The starting design was a nanobody of 123 residues, directed against a RAP domain-containing protein from Emiliania huxleyi, possibly a single domain of it. All structures and binding changes described here came from computation, and none was observed in an experiment.

Target: MVATIAQPSGLQRSVADALAAVRSGFEEEHLEPRTGYSLDLALPSSRIAVEVDGPSHFLLPGGLGVRRPNGPTLLKRCLLAAAGWRVISVPFYEWDGFATAKERQTYLQGLLG

Starting nanobody: QVQLVETGGGLVQAGGSLRLSCVASGGSFSIIIMGWFRQAPGKERDFVAGIKWSTGKEYYQDSVKGRFTISRDNAKNTVYLQMNSLKPEDTAVYYCKALLRSLLNLDLKYDVWGRGTLVTVSS

This is the structural model for those sequences.
């Protein structure tokens, strides 16, 4: 088999690029050793995880337009929080709504606090 | 459908060694992370070791550092766990886990679990 370098998703890449403009030091695909979960974007020194939640992380709502995280996504967040991580979700439906890099950076700065 | 198949489990006396293997096959994917968890009777499934596929960075639970070594063969989509200086408390079912990215949809990442292989360490 020809070795192919895995390419990050367009959604996660765009969040990572914007995040790098706001805060340095985030590592992509960090394996958290107490839980064994992979964190999409992590700053281990500050125990901050930014989770980029694409469509597969959400249930189809009974009512139109309402999205709720699925069970595995909620469990991951709870277990990471119990391990001392500040878990920040960036849902695709919020992220895809921004028109400019500045809007995205402002959004991330607000979430980071 | 992607499958993870573990091999290498068995019965070994304390102080002995075993080498586990796990092969990922059956689909169009790239590997982000592969690793091992274990579950002893009556206990929760615990992380043991993992390896980041792109860099080869290795991660270990504290209780196995220095005794267990994780490694990989990229060409075979295979992860290995060399378990040395085994203790009775290492007795468990060892599960392989992989975080994969679909080559058909690069926004899709998903976990796959193996069926497990039993390791028994007798005193």
């Amino acid at each position: 088999m020809v070795a192919t370098i895995a390419q990050p998703s367009g959604l996660q890449r765009s969040v990572a690029d914007a995040l790098a403009a706001v805060r340095s030091g985030f590592e992509e695909e960090h394996l958290e050793p107490r839980t064994g979960y992979s964190l999409d974007l992590a700053l281990p020194s500050s125990r901050i995880a930014v989770e980029v939640d694409g469509p597969s992380h959400f249930l189809l709502p009974g009512g139109l337009g309402v999205r709720r995280p699925n069970g595995p996504t909620l469990l991951k967040r709870c277990l990471l929080a119990a391990a001392g991580w500040r878990v920040i979700s960036v849902p695709f439906y919020e992220w895809d709504g921004f028109a400019t890099a500045k809007e995205r950076q402002t959004y991330l700065q607000g979430l980071l606090g | 459908q992607v499958q993870l198949v573990e091999t290498g489990g068995g019965l070994v006396q304390a102080g002995g060694s075993l080498r586990l293997s796990c092969v990922a096959s059956g689909g169009s994917f790239s590997i982000i992370i592969m690793g091992w968890f274990r579950q002893a009777p009556g206990k929760e499934r615990d992380f043991v070791a993992g390896i980041k596929w792109s860099t080869g960075k290795e991660y270990y639970q504290d209780s196995v550092k220095g005794r267990f070594t994780i490694s990989r063969d990229n060409a075979k989509n295979t992860v290995y766990l060399q378990m040395n200086s085994l203790k009775p408390e290492d007795t468990a079912v060892y599960y392989c886990k992989a975080l994969l990215r679909s080559l058909l949809n690069l926004d899709l990442k998903y976990d796959v679990w193996g069926r497990g292989t039993l390791v028994t360490v007798s005193s």

Numbering runs sequentially along each chain, not by an antibody scheme. The nanobody sat across a stretch of target strands and loops. Its Ile32 lay against target Glu29, Ile33 and Tyr59 against target Leu31, and framework residues Phe37 and Phe47 around target Gly36. Binder Lys52 paired with target Glu27, while in CDR3, Arg101 formed a salt bridge with target Glu29 and Lys109 with both Glu29 and Asp40. Each variant was compared with the baseline, the best design up to that point.

The first variant had arginine in place of Ser30, threonine in place of Glu58, aspartate in place of Asn105 and isoleucine in place of Tyr110. It was predicted to destabilize the complex greatly and had no reliable pose. Only Ser30, in CDR1, had held a steady contact, with target Ala6, but no single mutation could be blamed.

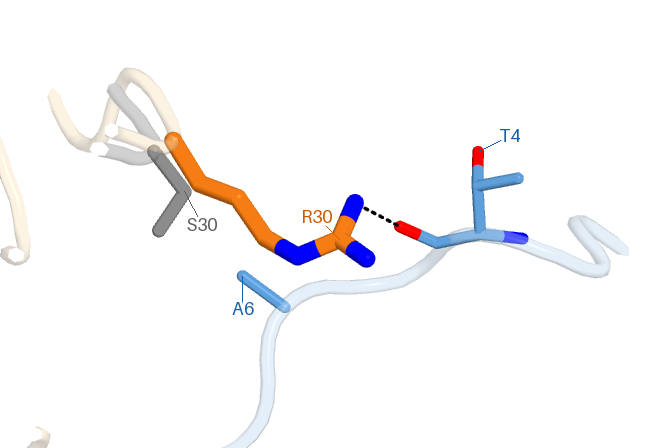
Arginine (orange) in place of Ser30 (gray), with target Thr4 and Ala6 (blue). Dashes in these pictures mark polar contacts in a single prediction; a bond that most other predictions lack is treated as absent in the text.

Arginine in place of Lys97 was predicted to be strongly destabilizing. This CDR3 lysine had only grazed target Gly36. The charge was preserved, so the bulkier tip may have been hard to accommodate, though the variant's placement was too uncertain to tell.

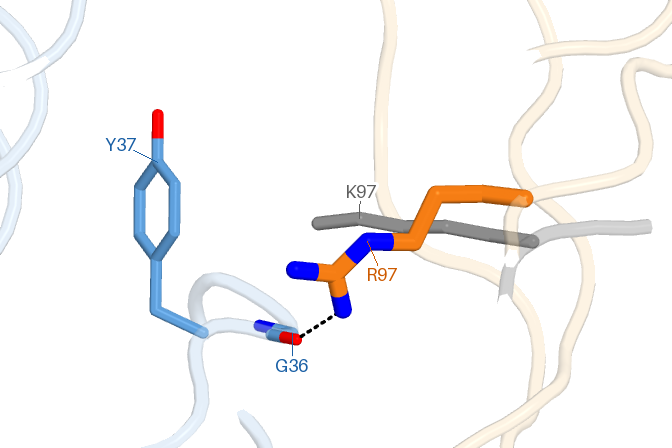
Arginine in place of Lys97, with target Gly36 and Tyr37.

Tyrosine in place of Lys52, Leu99 and Lys109, together with leucine in place of Asp107, brought a large predicted destabilization and no dependable pose. The two lysines had paired with target Glu27, Glu29 and Asp40, and Asp107 had hydrogen-bonded to the backbone of target Gly10. Removing positive charge from opposite an acidic surface was a plausible cause.

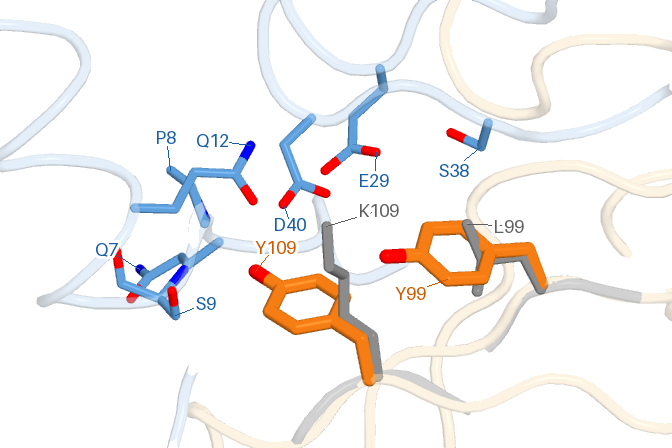
Tyrosine in place of Lys109 and Leu99, overlaid on the baseline pose, with target residues including Gln12, Glu29, Ser38 and Asp40.

With asparagine in place of Tyr59, the complex was predicted to be far less stable, and its arrangement became uncertain. The CDR2 tyrosine had rested on target Leu31, a hydrophobic contact that a short, polar side chain would probably fail to replace.

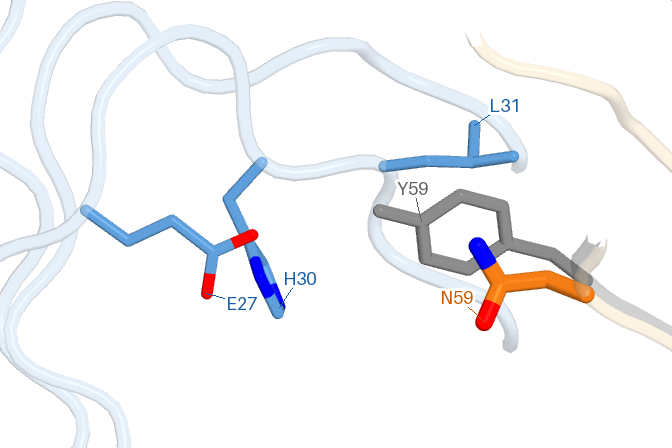
Asparagine in place of Tyr59, with target Glu27, His30 and Leu31.

Leucine in place of Ile33 was predicted to stabilize the complex, and this variant became the baseline. Both side chains lay against target Leu31 and Ser38, so the contacts did not explain the gain. Removing the branch next to the backbone may have eased the fit of CDR1.

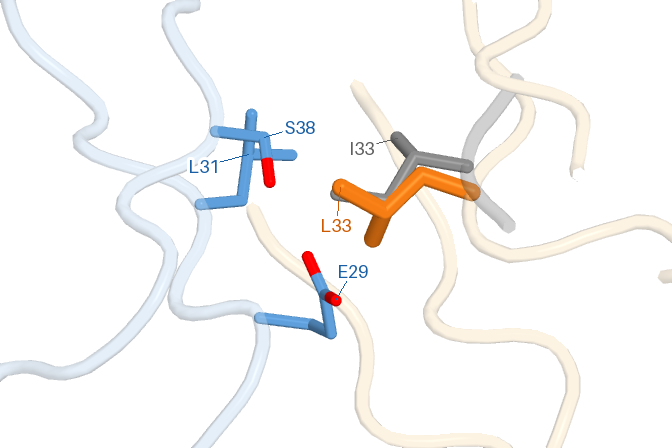
Leucine in place of Ile33, with target Glu29, Leu31 and Ser38.

Another variant combined arginine in place of Ser30 and Leu108, isoleucine in place of Leu33 and tyrosine in place of Lys109. Predicted stability fell sharply, and no clear pose emerged. Ser30 and Leu108 had no steady contacts in the baseline, but the variant undid the gain at position 33 and removed the charge facing target Glu29 and Asp40.

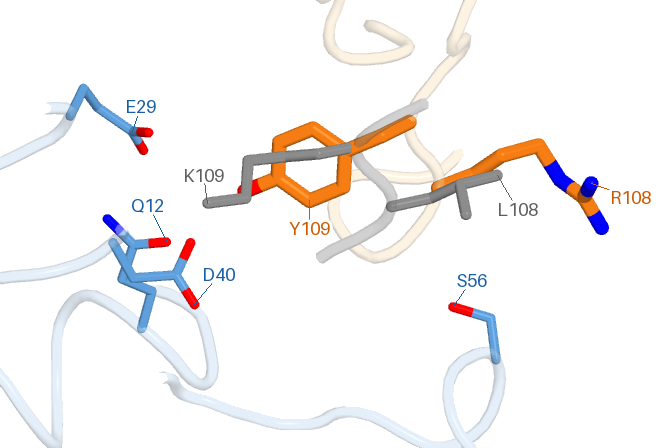
Tyrosine in place of Lys109 and arginine in place of Leu108, overlaid on the baseline pose, with target Gln12, Glu29, Asp40 and Ser56.

Aspartate in place of Asn105 left predicted stability essentially unchanged and was not kept. Neither residue made a steady contact with the target, which may explain why this CDR3 position tolerated a new charge.

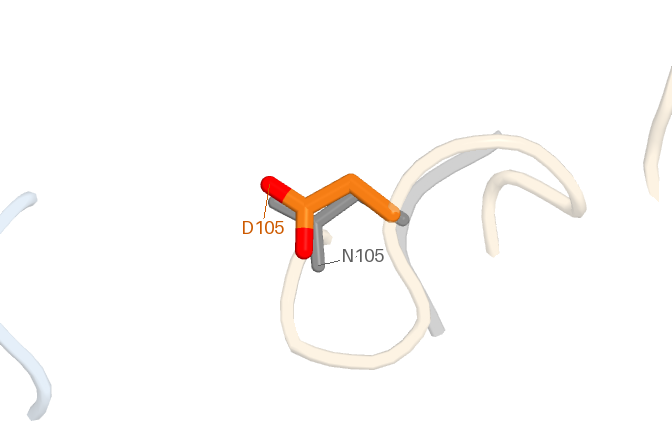
Aspartate in place of Asn105, with no target residue near enough to be drawn.

Asparagine in place of Tyr59, now on the Leu33 baseline, was predicted to destabilize the complex severely. Here the tyrosine had hydrogen-bonded to target Glu27 and leaned on His30 and Leu31. The variant could not be placed reliably, but asparagine presumably lacked the reach to do both jobs.

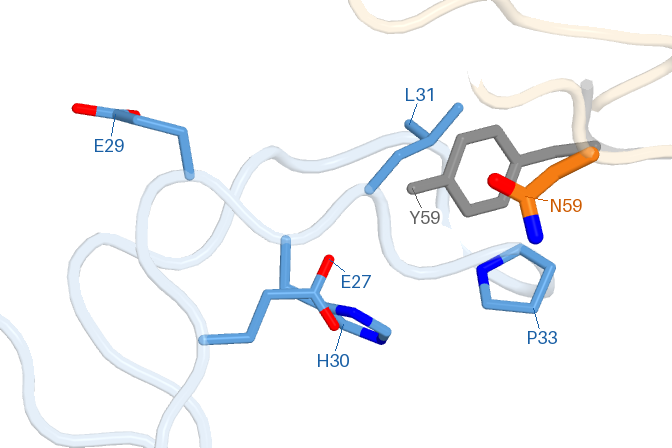
Asparagine in place of Tyr59, with target residues including Glu27, His30 and Leu31.

Arginine in place of Ser30, isoleucine in place of Leu33, glycine in place of Asp107 and tyrosine in place of Lys109 were together predicted to be highly destabilizing, with no trustworthy pose. Asp107 had only brushed target Gly10 and Leu11, although glycine could have loosened the loop. The missing charge at position 109 was again a suspect, but was never tested alone.

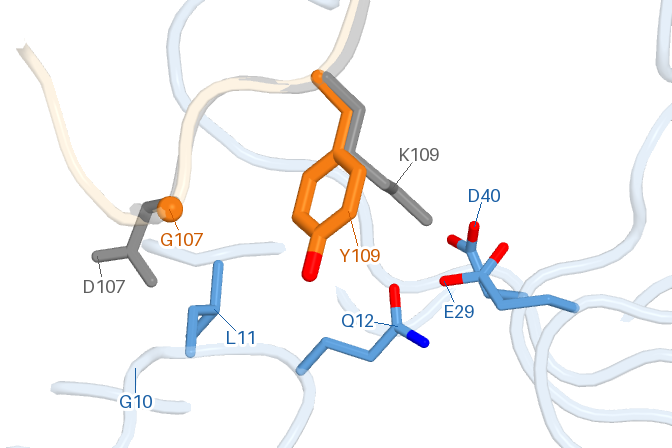
Tyrosine in place of Lys109 and glycine in place of Asp107, overlaid on the baseline pose, with target Gly10, Leu11, Gln12, Glu29 and Asp40.

For arginine in place of Lys109, the prediction was a large destabilization, with the pose unresolved. The lysine had hydrogen-bonded to target Gln12 while bridging Glu29 and Asp40. Charge alone was apparently not enough on this baseline, where lysine's compact tip may have fitted better between those partners.

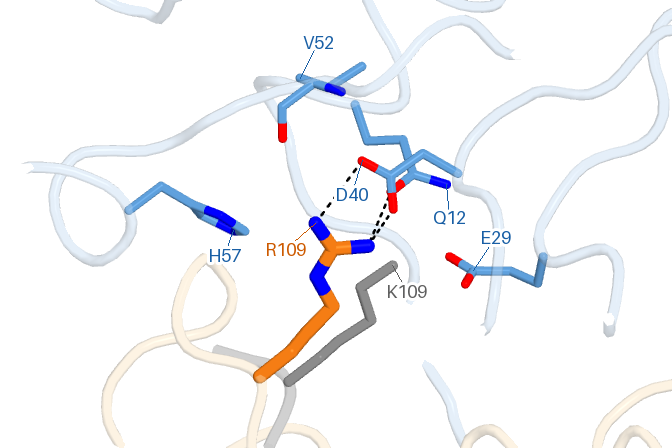
Arginine in place of Lys109, with target residues including Gln12, Glu29 and Asp40.

Threonine in place of Ile32 was predicted to cost much of the complex's stability and gave no settled pose. The isoleucine had lain against target Glu29. Threonine is also branched but is smaller and more polar, which suggested that nonpolar bulk mattered here.

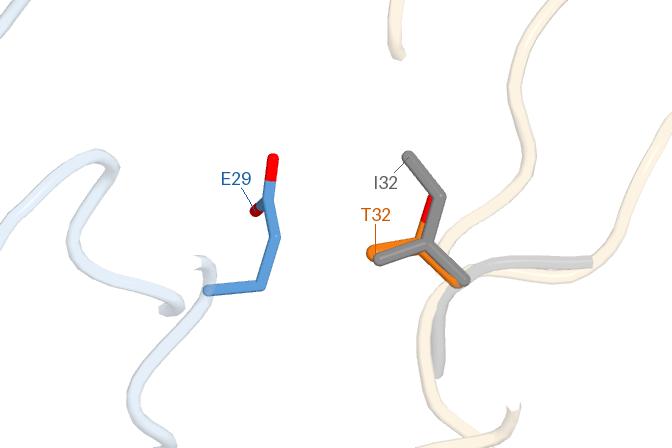
Threonine in place of Ile32, with target Glu29.

A variant with aspartate in place of Gly27, lysine in place of Leu99, asparagine in place of Leu106 and glutamate in place of Leu108 was predicted to stabilize the complex, and all four mutations entered the baseline. Leu99 had scarcely reached target Glu29 and Ser38, whereas Lys99 formed a salt bridge with the former and a hydrogen bond with the latter. Binder Arg101 meanwhile lost its bridge to target Glu29. Asn106 met target Pro8, while Asp27 and Glu108 found no steady partners. Lys99 suited the acidic surface, but its share of the gain was not isolated.

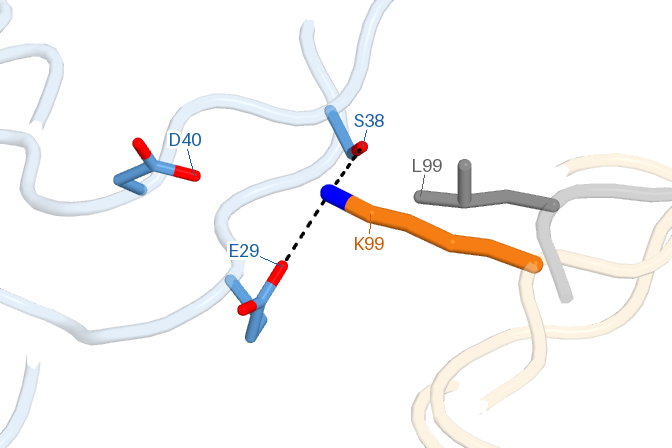
Lysine in place of Leu99, with target Glu29, Ser38 and Asp40.

Threonine in place of Ile32, aspartate in place of Asn105 and arginine in place of Lys109 made the predicted complex much less stable and its pose indeterminate. The mutations at 32 and 109 both altered contacts with target Glu29, and each had been costly alone, so either might have been responsible.

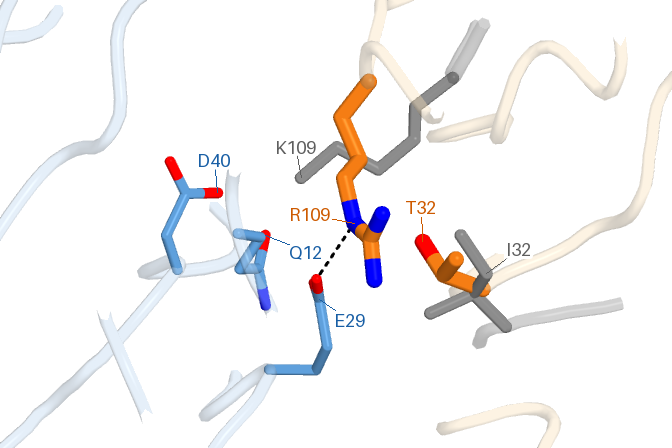
Arginine in place of Lys109 and threonine in place of Ile32, with target Gln12, Glu29 and Asp40.

By itself on this baseline, arginine in place of Lys109 was predicted to destabilize the complex. It kept the hydrogen bond to target Gln12 and the bridge to Glu29, but lost target Asp40, which binder Lys99 picked up. Binder Asp107 also left target Ser9. That partial compensation by Lys99 may be why the penalty was smaller than before.

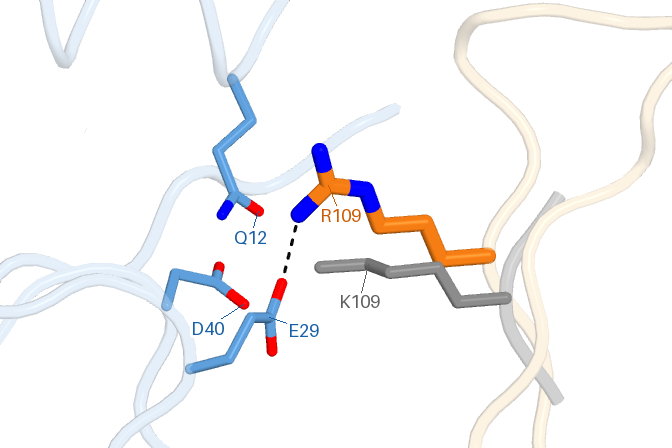
Arginine in place of Lys109, with target Gln12, Glu29 and Asp40.

Threonine in place of Ile32, also tested alone here, was predicted to be heavily destabilizing. No reliable pose was found, so the remodelled CDR3 did not seem to relieve the need for isoleucine against target Glu29.

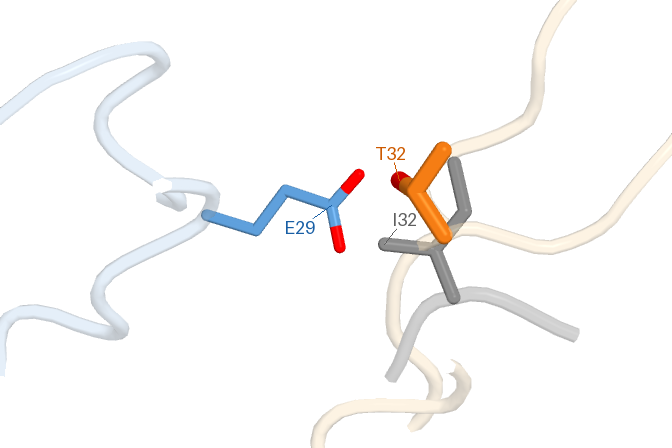
Threonine in place of Ile32, with target Glu29.

On the same baseline, asparagine in place of Tyr59 produced a steep predicted loss of stability and an undefined pose. The tyrosine had still engaged target Glu27, His30 and Leu31. Leu31 was its partner on every baseline tested, pointing to the ring's packing as the likely requirement.

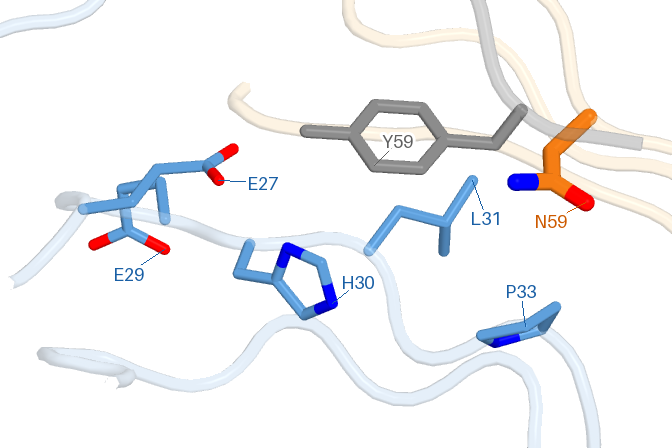
Asparagine in place of Tyr59, with target residues including Glu27, His30 and Leu31.

Serine in place of Leu33, threonine in place of Glu58 and arginine in place of Lys109 were predicted to stabilize the complex greatly, and became part of the baseline. The pose shifted. Ser33 only skimmed target Leu31 and Ser38, Thr58 had no steady contact, and Arg109 lay against target Gln12 while bridging Glu28 and Glu29. Binder Phe47 exchanged target Leu31 for Thr35, and binder Lys97 came to rest on target Tyr37. Binder Lys52 gave up target Glu27 and moved its backbone hydrogen bond from Glu28 to Glu29. Since arginine alone had been unfavorable, the gain evidently depended on one or both accompanying mutations. Perhaps the small serine allowed a new seating that suited it.

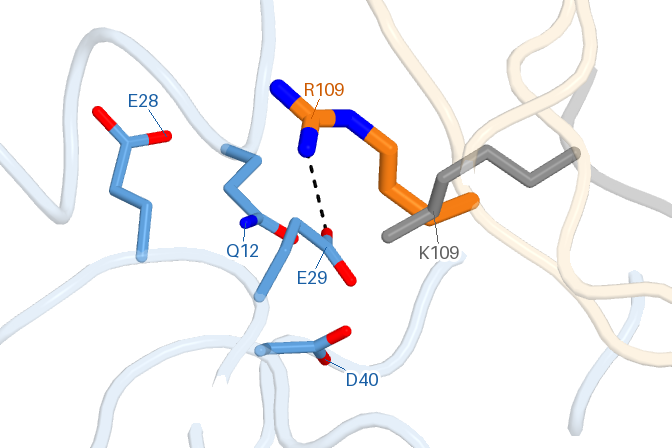
Arginine in place of Lys109, with target Gln12, Glu28, Glu29 and Asp40.

In the shifted pose, arginine in place of Lys97 was predicted to destabilize the complex. It stayed against target Tyr37 and added a hydrogen bond to the backbone of Gly36, while binder Asp111 gained a salt bridge with target Lys76. These extra contacts did not account for the outcome, but lysine was preferred on both baselines tested.

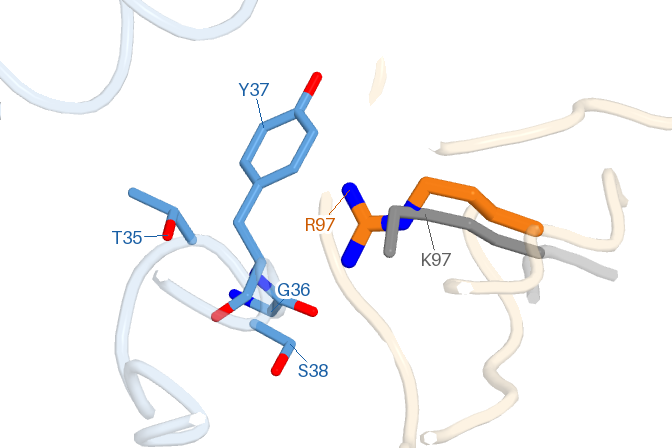
Arginine in place of Lys97, with target Thr35, Gly36, Tyr37 and Ser38.

The best design overall was therefore the Ser33, Thr58 and Arg109 variant, which also carried Asp27, Lys99, Asn106 and Glu108. Its interface was modelled with confidence, and its complex was predicted to be far more stable than the starting one.

Final nanobody: QVQLVETGGGLVQAGGSLRLSCVASGDSFSIISMGWFRQAPGKERDFVAGIKWSTGKTYYQDSVKGRFTISRDNAKNTVYLQMNSLKPEDTAVYYCKAKLRSLLNNDERYDVWGRGTLVTVSS

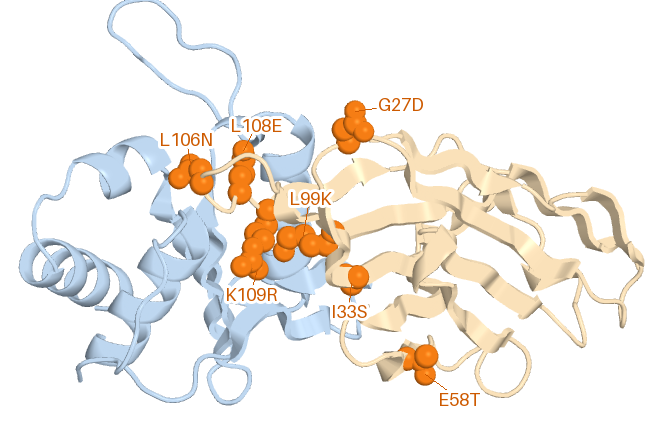
The final complex, with the target in pale blue, the binder in pale orange and the side chains that differ from the start as orange spheres.

The predictions favored positive side chains facing the target's acidic patch. In the final design, binder Lys99 paired with target Glu29 and Asp40, despite lying near the like-charged target Lys76, and binder Arg109 paired with target Glu28 and Glu29. Arginine was favored at 109 only in company with Ser33 and Thr58, and otherwise lysine did better. Position 33 preferred leucine to isoleucine in the earlier pose and accepted a small serine in the shifted one.

Around the charges, the predictions favored nonpolar bulk at binder Ile32, against target Glu29, and an aromatic ring at binder Tyr59, against target Leu31. Binder Phe37 and Phe47 covered target Gly36, and binder Lys97, Asp111 and Trp113 gathered around target Tyr37. In CDR3, Asn106 and Asp107 hydrogen-bonded to the backbone of target Leu11 and Arg13, and Glu108 to target Ser56 and His57, though these contacts were not tested individually. The predictions argued against threonine at binder position 32, asparagine at 59 and arginine at 97, and every combination that removed the positive charge at 109 fared badly.